Side-chain swaps in a minibinder against thiopurine S-methyltransferase

A glutamate on a strand of thiopurine S-methyltransferase from Paraperlucidibaca offers a negative charge beside hydrophobic loops, where a 68-residue helical minibinder is modelled. All structures and outcomes here are computed, and none has been checked by experiment.

Target: MHTEFWHERWQKQEIGFHRSQVHPQLAAHFKQLPESARERVFVPLCGKSLDMLWLIEQGTQVVGSELSALAIEAFAAENALALTATTCDEHIRHDGDQLRLWQGDFFTLAAEQIACSGFYDRAALVALPPAMRQDYVAQLERLLSPTASGLLITFAYDTAAMSGPPFSTTPADVQALFQAHWHVERLSSEDVIAGHPGMQARGLKSLEESVWRLTRRSS

Starting binder: MKKINFGNKTPEENYDLAFEAGKEEPVPDDLKSKVKEFQEKEKDFEGVDKFELLRAFALGVIYKIKKR

A model of the two together, with the target as the first chain:
């Protein structure tokens, strides 16, 4: 095996990957999180998110949770990752370099399995039916450090045009869910419908994407 | 486990079918195994977002567990 062969392929994939597939708002705002929050980042309901690879490239330890073995297997295969699986009661833990994925029920994870002061919520909160949002936020709070800080990305849209998924999560919804125990700061807002042809086809004419910084309140 | 026909439906309808199917399942000892069983029984995901439907099913099971 030629060392230059692998280096060249990795560099080409990394460059295209980094520029074309990482969420621009993650790249723009991650360094605004405290250093302690950037050391080890929890990515709930992570699916096949390529943002996890971007985080790893920043030197971050990434801990994800995912319900489906299919998603973890696809993520590993599509990115040529070698993950080692270990059965841990209700969960299977998949370990790689700077990466740990917990397969199983998000709601039965414990804080010591996660051990993160940072989090990155993209496509997790908005994937939940509204009735599950309060329980989700409560679990996120139990899992994370009392000093945790993180980024949340939400969609808001006209629910008369589409009912979800992703489920519309307005700024008012975010405030109501988080303000009791978190400082809530809106970092940006943008109409992103042009980049979502599938949602256009479902009847949406606008799609407000907001980026939030969330920081645990002092007791 | 009940088989679901996802064809000729909207994404919203299919999500609801998967979520409700999860709610109808007996509370499992092992969510991972239940989700895998659903995946294997519903092999024909052509034309639908299988990752979204697996998530919806799992969330339905979880919703039932938390409401018992």
């Amino acid at each position: 095996m030629h060392t230059e062969f692998w280096h060249e392929r990795w560099q080409k994939q990394e460059i295209g990957f980094h520029r074309s597939q990482v969420h621009p708002q993650l790249a723009a705002h991650f360094k605004q999180l405290p250093e302690s929050a950037r050391e080890r980042v929890f990515v709930p309901l992570c699916g096949k998110s390529l943002d996890m690879l971007w985080l790893i490239e920043q030197g971050t330890q990434v801990v994800g949770s995912e319900l489906s073995a299919l998603a973890i297997e696809a993520f590993a295969a599509e990115n040529a990752l070698a993950l080692t699986a270990t059965t841990c009661d209700e969960h299977i833990r998949h370990d790689g370099d700077q990466l740990r994925l917990w397969q199983g029920d998000f709601f039965t994870l414990a804080a010591e399995q996660i051990a993160c002061s940072g989090f990155y919520d993209r496509a997790a909160l908005v994937a939940l039916p509204p009735a599950m949002r309060q329980d989700y936020v409560a679990q996120l709070e139990r899992l994370l450090s009392p000093t945790a800080s993180g980024l949340l990305i939400t969609f808001a849209y006209d629910t008369a045009a589409m009912s979800g998924p992703p489920f519309s999560t307005t700024p008012a919804d975010v405030q109501a869910l988080f303000q009791a125990h978190w400082h809530v700061e809106r970092l940006s807002s943008e109409d992103v419908i042009a980049g979502h042809p599938g949602m256009q086809a479902r009847g949406l004419k606008s799609l407000e994407e907001s980026v939030w910084r969330l920081t645990r309140r002092s007791s | 486990m009940k088989k679901i026909n996802f064809g000729n439906k909207t994404p919203e309808e299919n999500y609801d079918l998967a979520f409700e199917a999860g709610k109808e399942e007996p509370v499992p000892d092992d969510l991972k195994s239940k989700v895998k069983e659903f995946q294997e029984k519903e092999k024909d995901f052509e034309g639908v977002d299988k990752f979204e439907l697996l998530r919806a099913f799992a969330l339905g099971v979880i919703y039932k567990i938390k409401k018992r």

That glutamate, target Glu66, pairs with binder Arg55. Every swap is made in the binder, and each step is compared with the reference, the best design so far.

The first step is Glu12→Asp + Leu31→Arg + Val35→Ile + Glu46→Ser. Glu12 pairs with target Arg202, Leu31 meets target Asp105, Val35 grazes target Leu67, and Glu46 has no steady partner. The predicted verdict is greatly reduced binding. No reliable pose emerges, leaving the cause unclear.

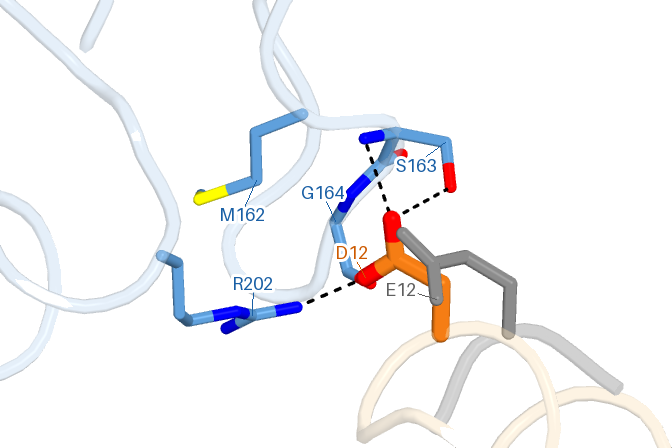
Glu12→Asp near target Ser163 and Arg202, with the old side chain gray, the new one orange and target residues blue. Throughout, dashed lines are the polar contacts of just the one model drawn; only those that persist from model to model count as bonds in the text.

Next is Lys32→Ile + Leu59→Phe. Lys32, on helix 2, hydrogen-bonds to the target Glu90 backbone and lies across His91, Ile92, Gln103 and Gly104. Leu59, on helix 3, touches target Leu67, Leu128 and Met132. Predicted recognition improves, and this variant becomes the reference. Ile32 loses the hydrogen bond but keeps those four neighbors, while Phe59 exchanges target Leu67 for Leu45 and Pro129. Better nonpolar packing at either position could explain the gain.

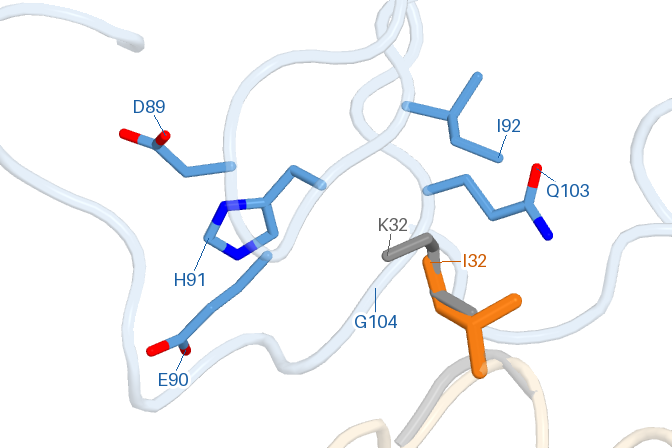
Lys32→Ile near target His91, Ile92 and Gln103.

Ile32→Lys + Phe51→Ala + Ile62→Ala alters the target His91 contact and two on helix 3: Phe51 covers target Lys48, Leu70 and Ala71, and Ile62 meets target Asp105, Phe107 and Met132. For predicted binding, this is strongly detrimental. The complex is no longer confidently placed, plausibly because so much hydrophobic surface is removed.

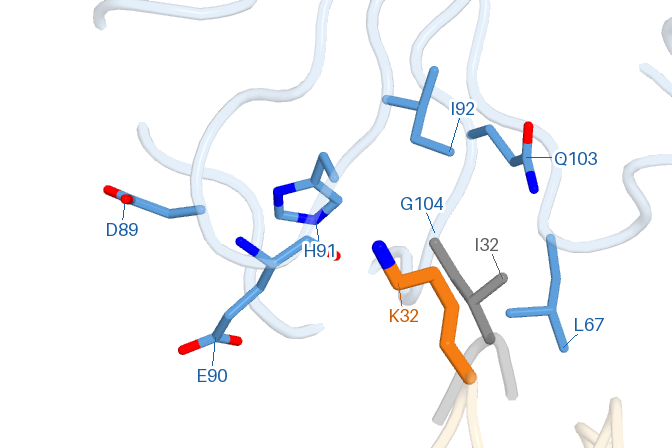
Ile32→Lys near target Glu90, His91 and Ile92.

Ile32→Leu + Glu42→Asn + Lys66→Arg changes the same helix 2 contact, a glutamate without a stable partner, and a lysine against target Phe107 and Asp135. The computed verdict is essentially unchanged binding, and the reference stays. Leu32 loses target His91, while Arg66 adds a salt bridge to target Asp135 but sits near the like-charged Arg142. These effects may offset each other.

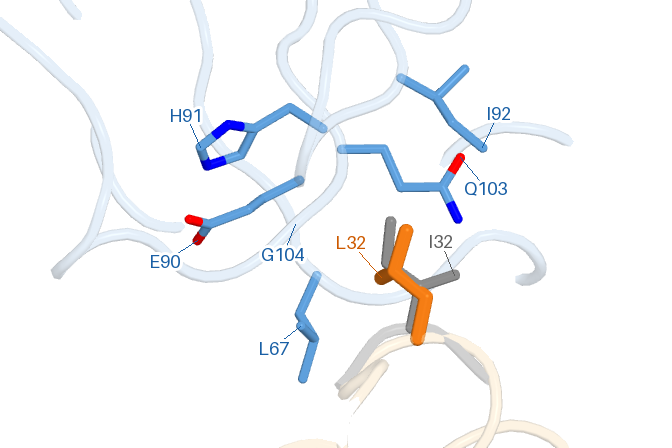
Ile32→Leu near target Ile92, Gln103 and Gly104.

Pro11→Asn + Phe59→His replaces a proline against target Arg202 and the ring among target Leu45, Leu128, Pro129 and Met132. Predicted recognition is far poorer. No dependable pose results. Polar histidine probably suits this greasy pocket badly, though losing the proline may also matter.

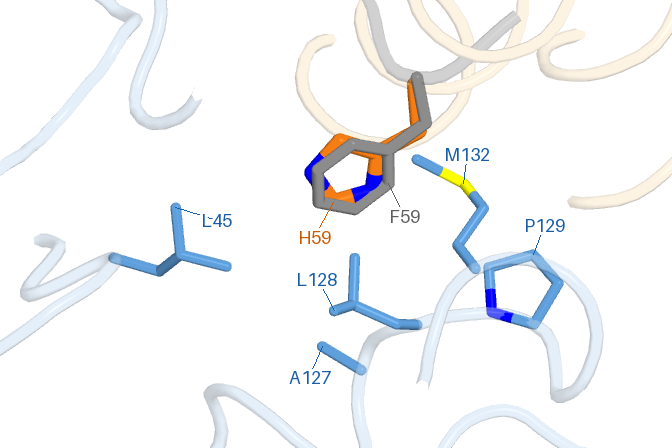
Phe59→His near target Leu45, Leu128 and Met132.

Ile32→Phe + Arg55→Met + Lys66→Leu alters the contacts with target Ile92, Glu66 and Asp135, respectively. Arg55 also hydrogen-bonds to the target Leu45 and Ala123 backbones. For modelled binding, the combination is highly detrimental. The pose is uncertain, and methionine's inability to replace arginine's polar network is one likely cause.

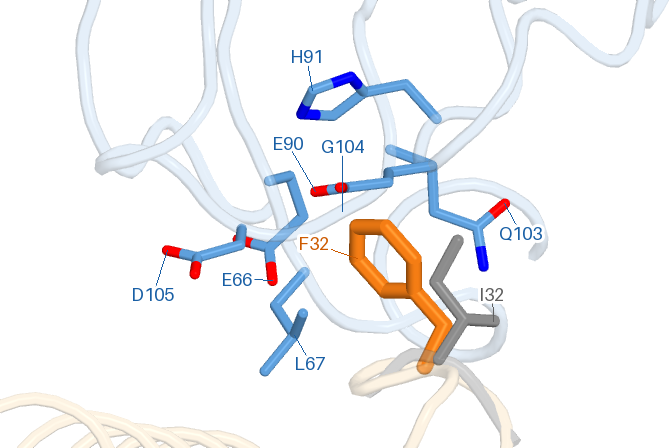
Ile32→Phe, laid onto the reference pose, near target His91 and Gln103.

In Glu12→Asp + Glu42→Val + Lys66→Arg, Glu12 starts out hydrogen-bonded to target Ser163, Glu42 is unengaged, and Lys66 touches target Phe107 and Asp135. The predicted verdict is improved binding, and all three carry forward. Asp12 keeps the Ser163 bond, adds bonds to the target Ser163 and Gly164 backbones, and pairs with target Arg202. Arg66 bridges to target Asp135, and Val42 stays unengaged. The shorter acid seems to fit this loop, so it probably does not account for the first step's loss alone.

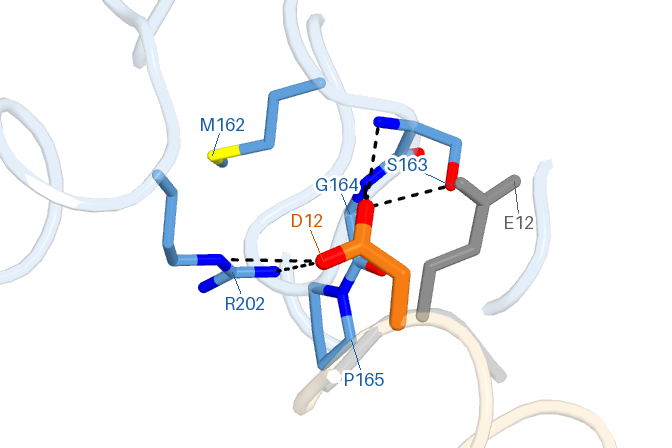
Glu12→Asp near target Ser163, Gly164 and Arg202.

The next step is Phe19→Ile + Lys36→Arg + Phe51→Tyr + Tyr63→Asn. Phe19 touches target Pro129, Lys36 has no steady contact, Phe51 covers target Lys48, Leu70 and Ala71, and Tyr63 meets target Ala131 and Met132. Predicted recognition is poorer. Ile19 keeps its partner and Arg36 only brushes the target. Tyr51 hydrogen-bonds to target Glu66 but leaves Lys48 and Leu70, while Asn63 disengages. Lost packing may outweigh the new bond.

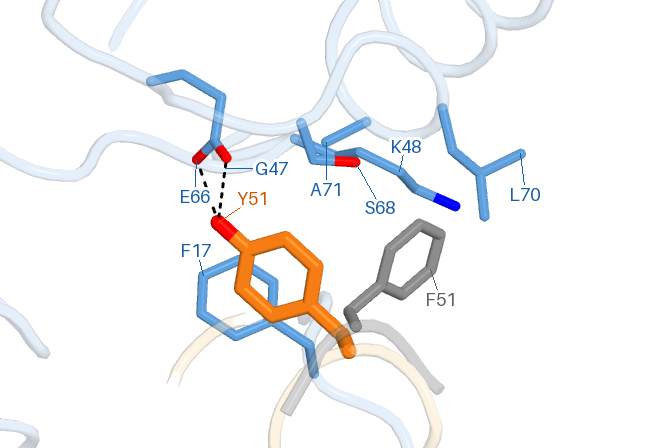
Phe51→Tyr near target Lys48, Glu66 and Leu70.

Asp12→Gln + Ile62→Thr changes the acid between target Ser163 and Arg202 and the isoleucine against target Asp105, Phe107 and Met132. For predicted binding, the pair is detrimental. Gln12 retains a bond to target Ser163 but loses the backbone bonds and salt bridge, and Thr62 loses target Asp105. Reduced charge pairing and packing may both contribute.

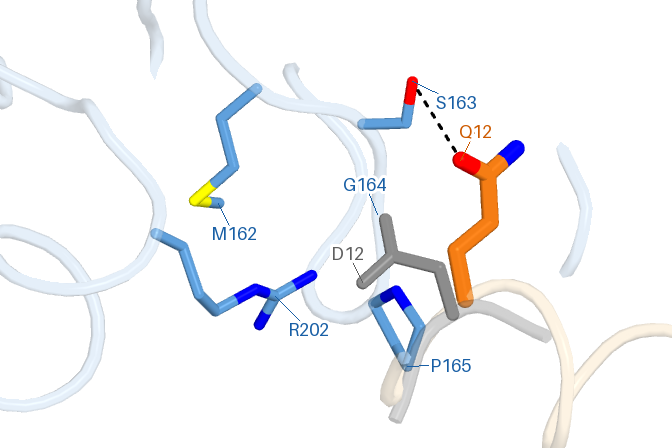
Asp12→Gln near target Ser163, Gly164 and Arg202.

Phe19→Ile + Phe51→Asp + Phe59→Ile + Arg66→Leu replaces rings against target Pro129, Leu70 and Leu128, respectively, and the arginine paired with target Asp135. The computed verdict is reduced binding. Asp51 loses target Lys48, Ile59 loses target Leu45, and Leu66 cannot form the salt bridge. Binder Asp12 also drops its backbone bonds, so the cost is probably spread out.

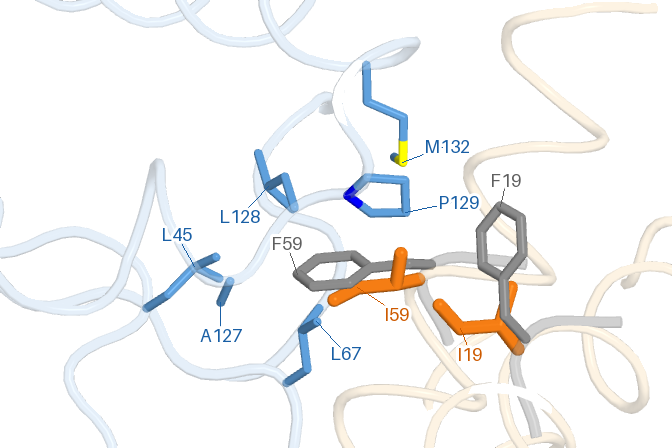
Phe59→Ile and Phe19→Ile near target Leu128, Pro129 and Met132.

In Leu31→Val + Gln39→Glu + Lys50→Ile + Leu54→Ile, Leu31 initially touches target Leu67 and Asp105, Gln39 grazes target Leu70, Lys50 is unengaged, and Leu54 rests on that same leucine. Predicted recognition improves, giving a new reference. Glu39 hydrogen-bonds to target Ser68 and the Ala69 and Leu70 backbones. Val31 keeps only target Leu67, and both isoleucines make marginal contact. The carboxylate plausibly caps the start of a target helix, where backbone NH groups are exposed, though its effect is not isolated.

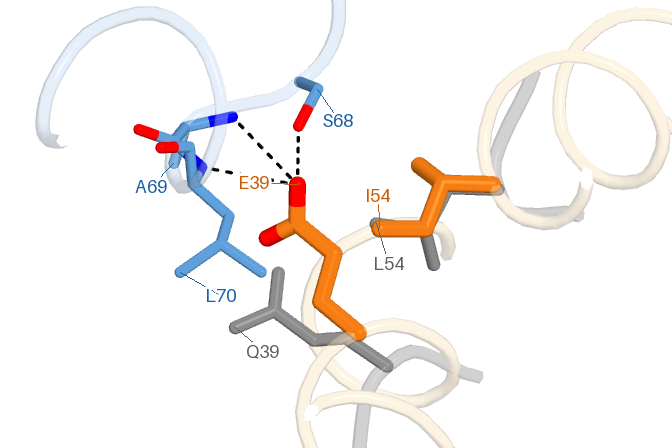
Gln39→Glu and Leu54→Ile near target Ser68, Ala69 and Leu70.

Pro11→Met + Asp12→Gly + Glu39→Arg + Ile54→Pro changes two neighbors of target Arg202 and two of target Ser68. For expected binding, this is severely detrimental. Met11 adds target Pro165, but Gly12 and Arg39 lose both acids' hydrogen bonds. Pro54 makes no steady contact and may distort helix 3.

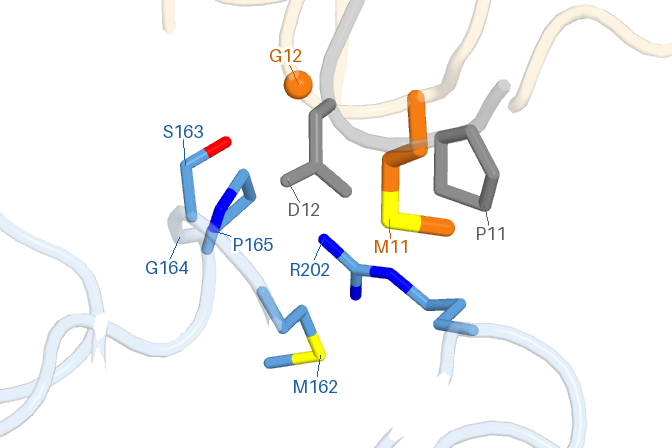
Asp12→Gly and Pro11→Met near target Ser163, Pro165 and Arg202.

Ile32→Lys + Phe51→Asp + Arg55→Leu + Tyr63→Ile alters contacts with target Ile92, Leu70, Glu66 and Met132, respectively. The predicted verdict is sharply reduced binding. No trustworthy pose appears. Removing arginine while adding an acid near target Glu66 is a plausible contributor.

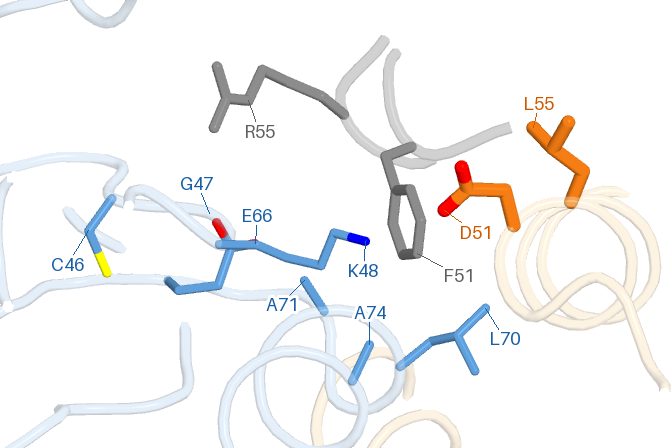
Phe51→Asp and Arg55→Leu, laid onto the reference pose, near target Lys48, Glu66 and Leu70.

Pro11→Val + Phe19→Tyr + Val35→Leu + Glu39→Asp changes the residues against target Arg202, Pro129, Leu67 and Ser68, respectively. Predicted recognition is much poorer. Without a confident pose, contacts cannot explain the loss, although aspartate may be too short to cap the helix.

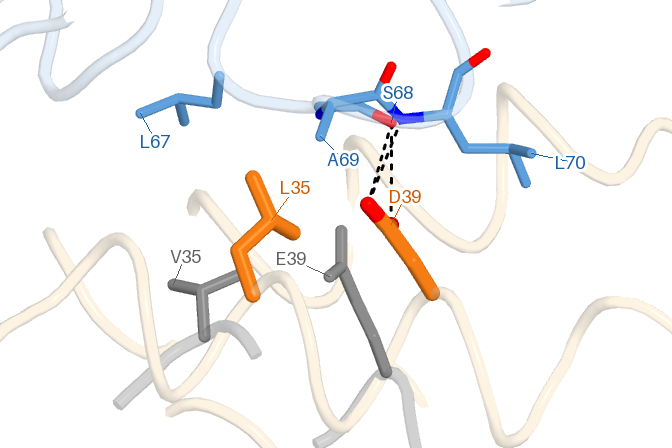
Glu39→Asp and Val35→Leu near target Leu67, Ser68 and Leu70.

Ile32→Leu + Glu39→Gln + Lys41→Leu alters the target His91 contact, the helix cap and an unengaged lysine. For predicted binding, the set is detrimental. Leu32 keeps all its partners and Leu41 has none, but Gln39 hydrogen-bonds only to the target Leu70 backbone. Binder Val31 and Val35 also leave target Leu67. The weakened cap is a likely cause.

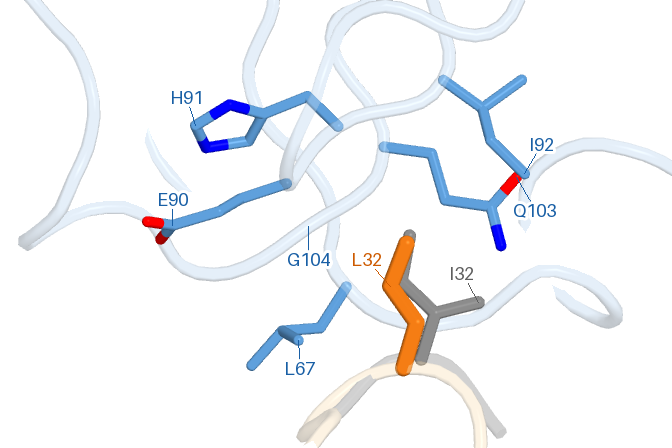
Ile32→Leu near target His91, Ile92 and Gln103.

Ile32→Lys + Ile54→Phe replaces one isoleucine spanning target His91, Ile92, Gln103 and Gly104 and another skimming target Ser68 and Leu70. The modelled verdict is greatly reduced binding. The binder shifts: Lys32 bonds to the target Glu90 backbone but packs only against Ile92, Phe54 just brushes target Ser68, and helix 1 loses contacts. Either the charge or the bulk could be responsible.

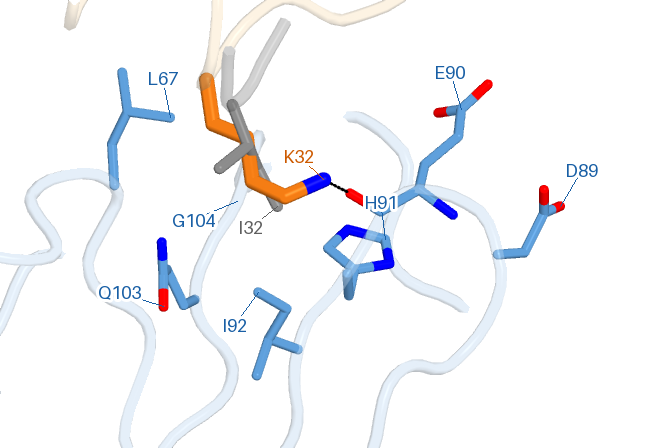
Ile32→Lys near target Glu90, His91 and Ile92.

The best design is the reference established by Leu31→Val + Gln39→Glu + Lys50→Ile + Leu54→Ile, which also carries Asp12, Ile32, Val42, Phe59 and Arg66. Its interface is confidently modelled, and its predicted binding is far better than the starting binder's.

Final binder: MKKINFGNKTPDENYDLAFEAGKEEPVPDDVISKVKEFEEKVKDFEGVDIFELIRAFAFGVIYKIRKR

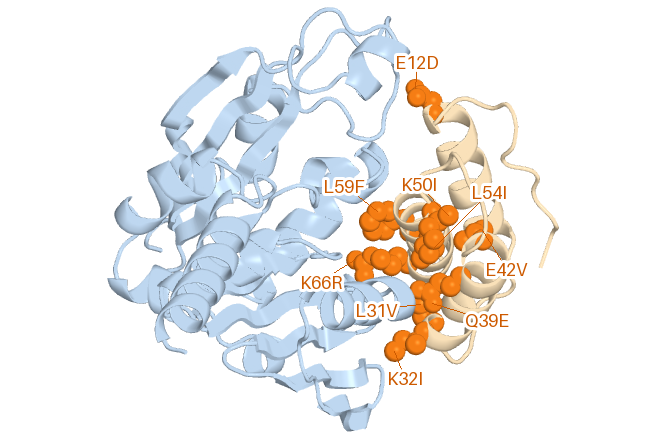
The final complex, with the target pale blue, the binder pale orange and side chains that differ from the start as orange spheres.

The predictions favor three polar anchors on the binder: Asp12 at target Ser163, Gly164 and Arg202; Glu39 at target Ser68 through Leu70; and Arg55 at target Glu66. Around these they favor hydrophobic packing, with Ile32 against target Ile92, Phe51 over target Leu70, Phe59 among target Leu45, Leu128 and Met132, and Ile62 against target Phe107. Binder Tyr15 and Tyr63 add aromatic contacts, while the benefit of Arg66 is less certain. They disfavor neutralizing the anchors, shortening Glu39, returning lysine to position 32, making positions 51, 59 or 62 smaller or more polar, and placing proline or a bulky ring at 54. Because the swaps come in groups, each individual preference remains an inference.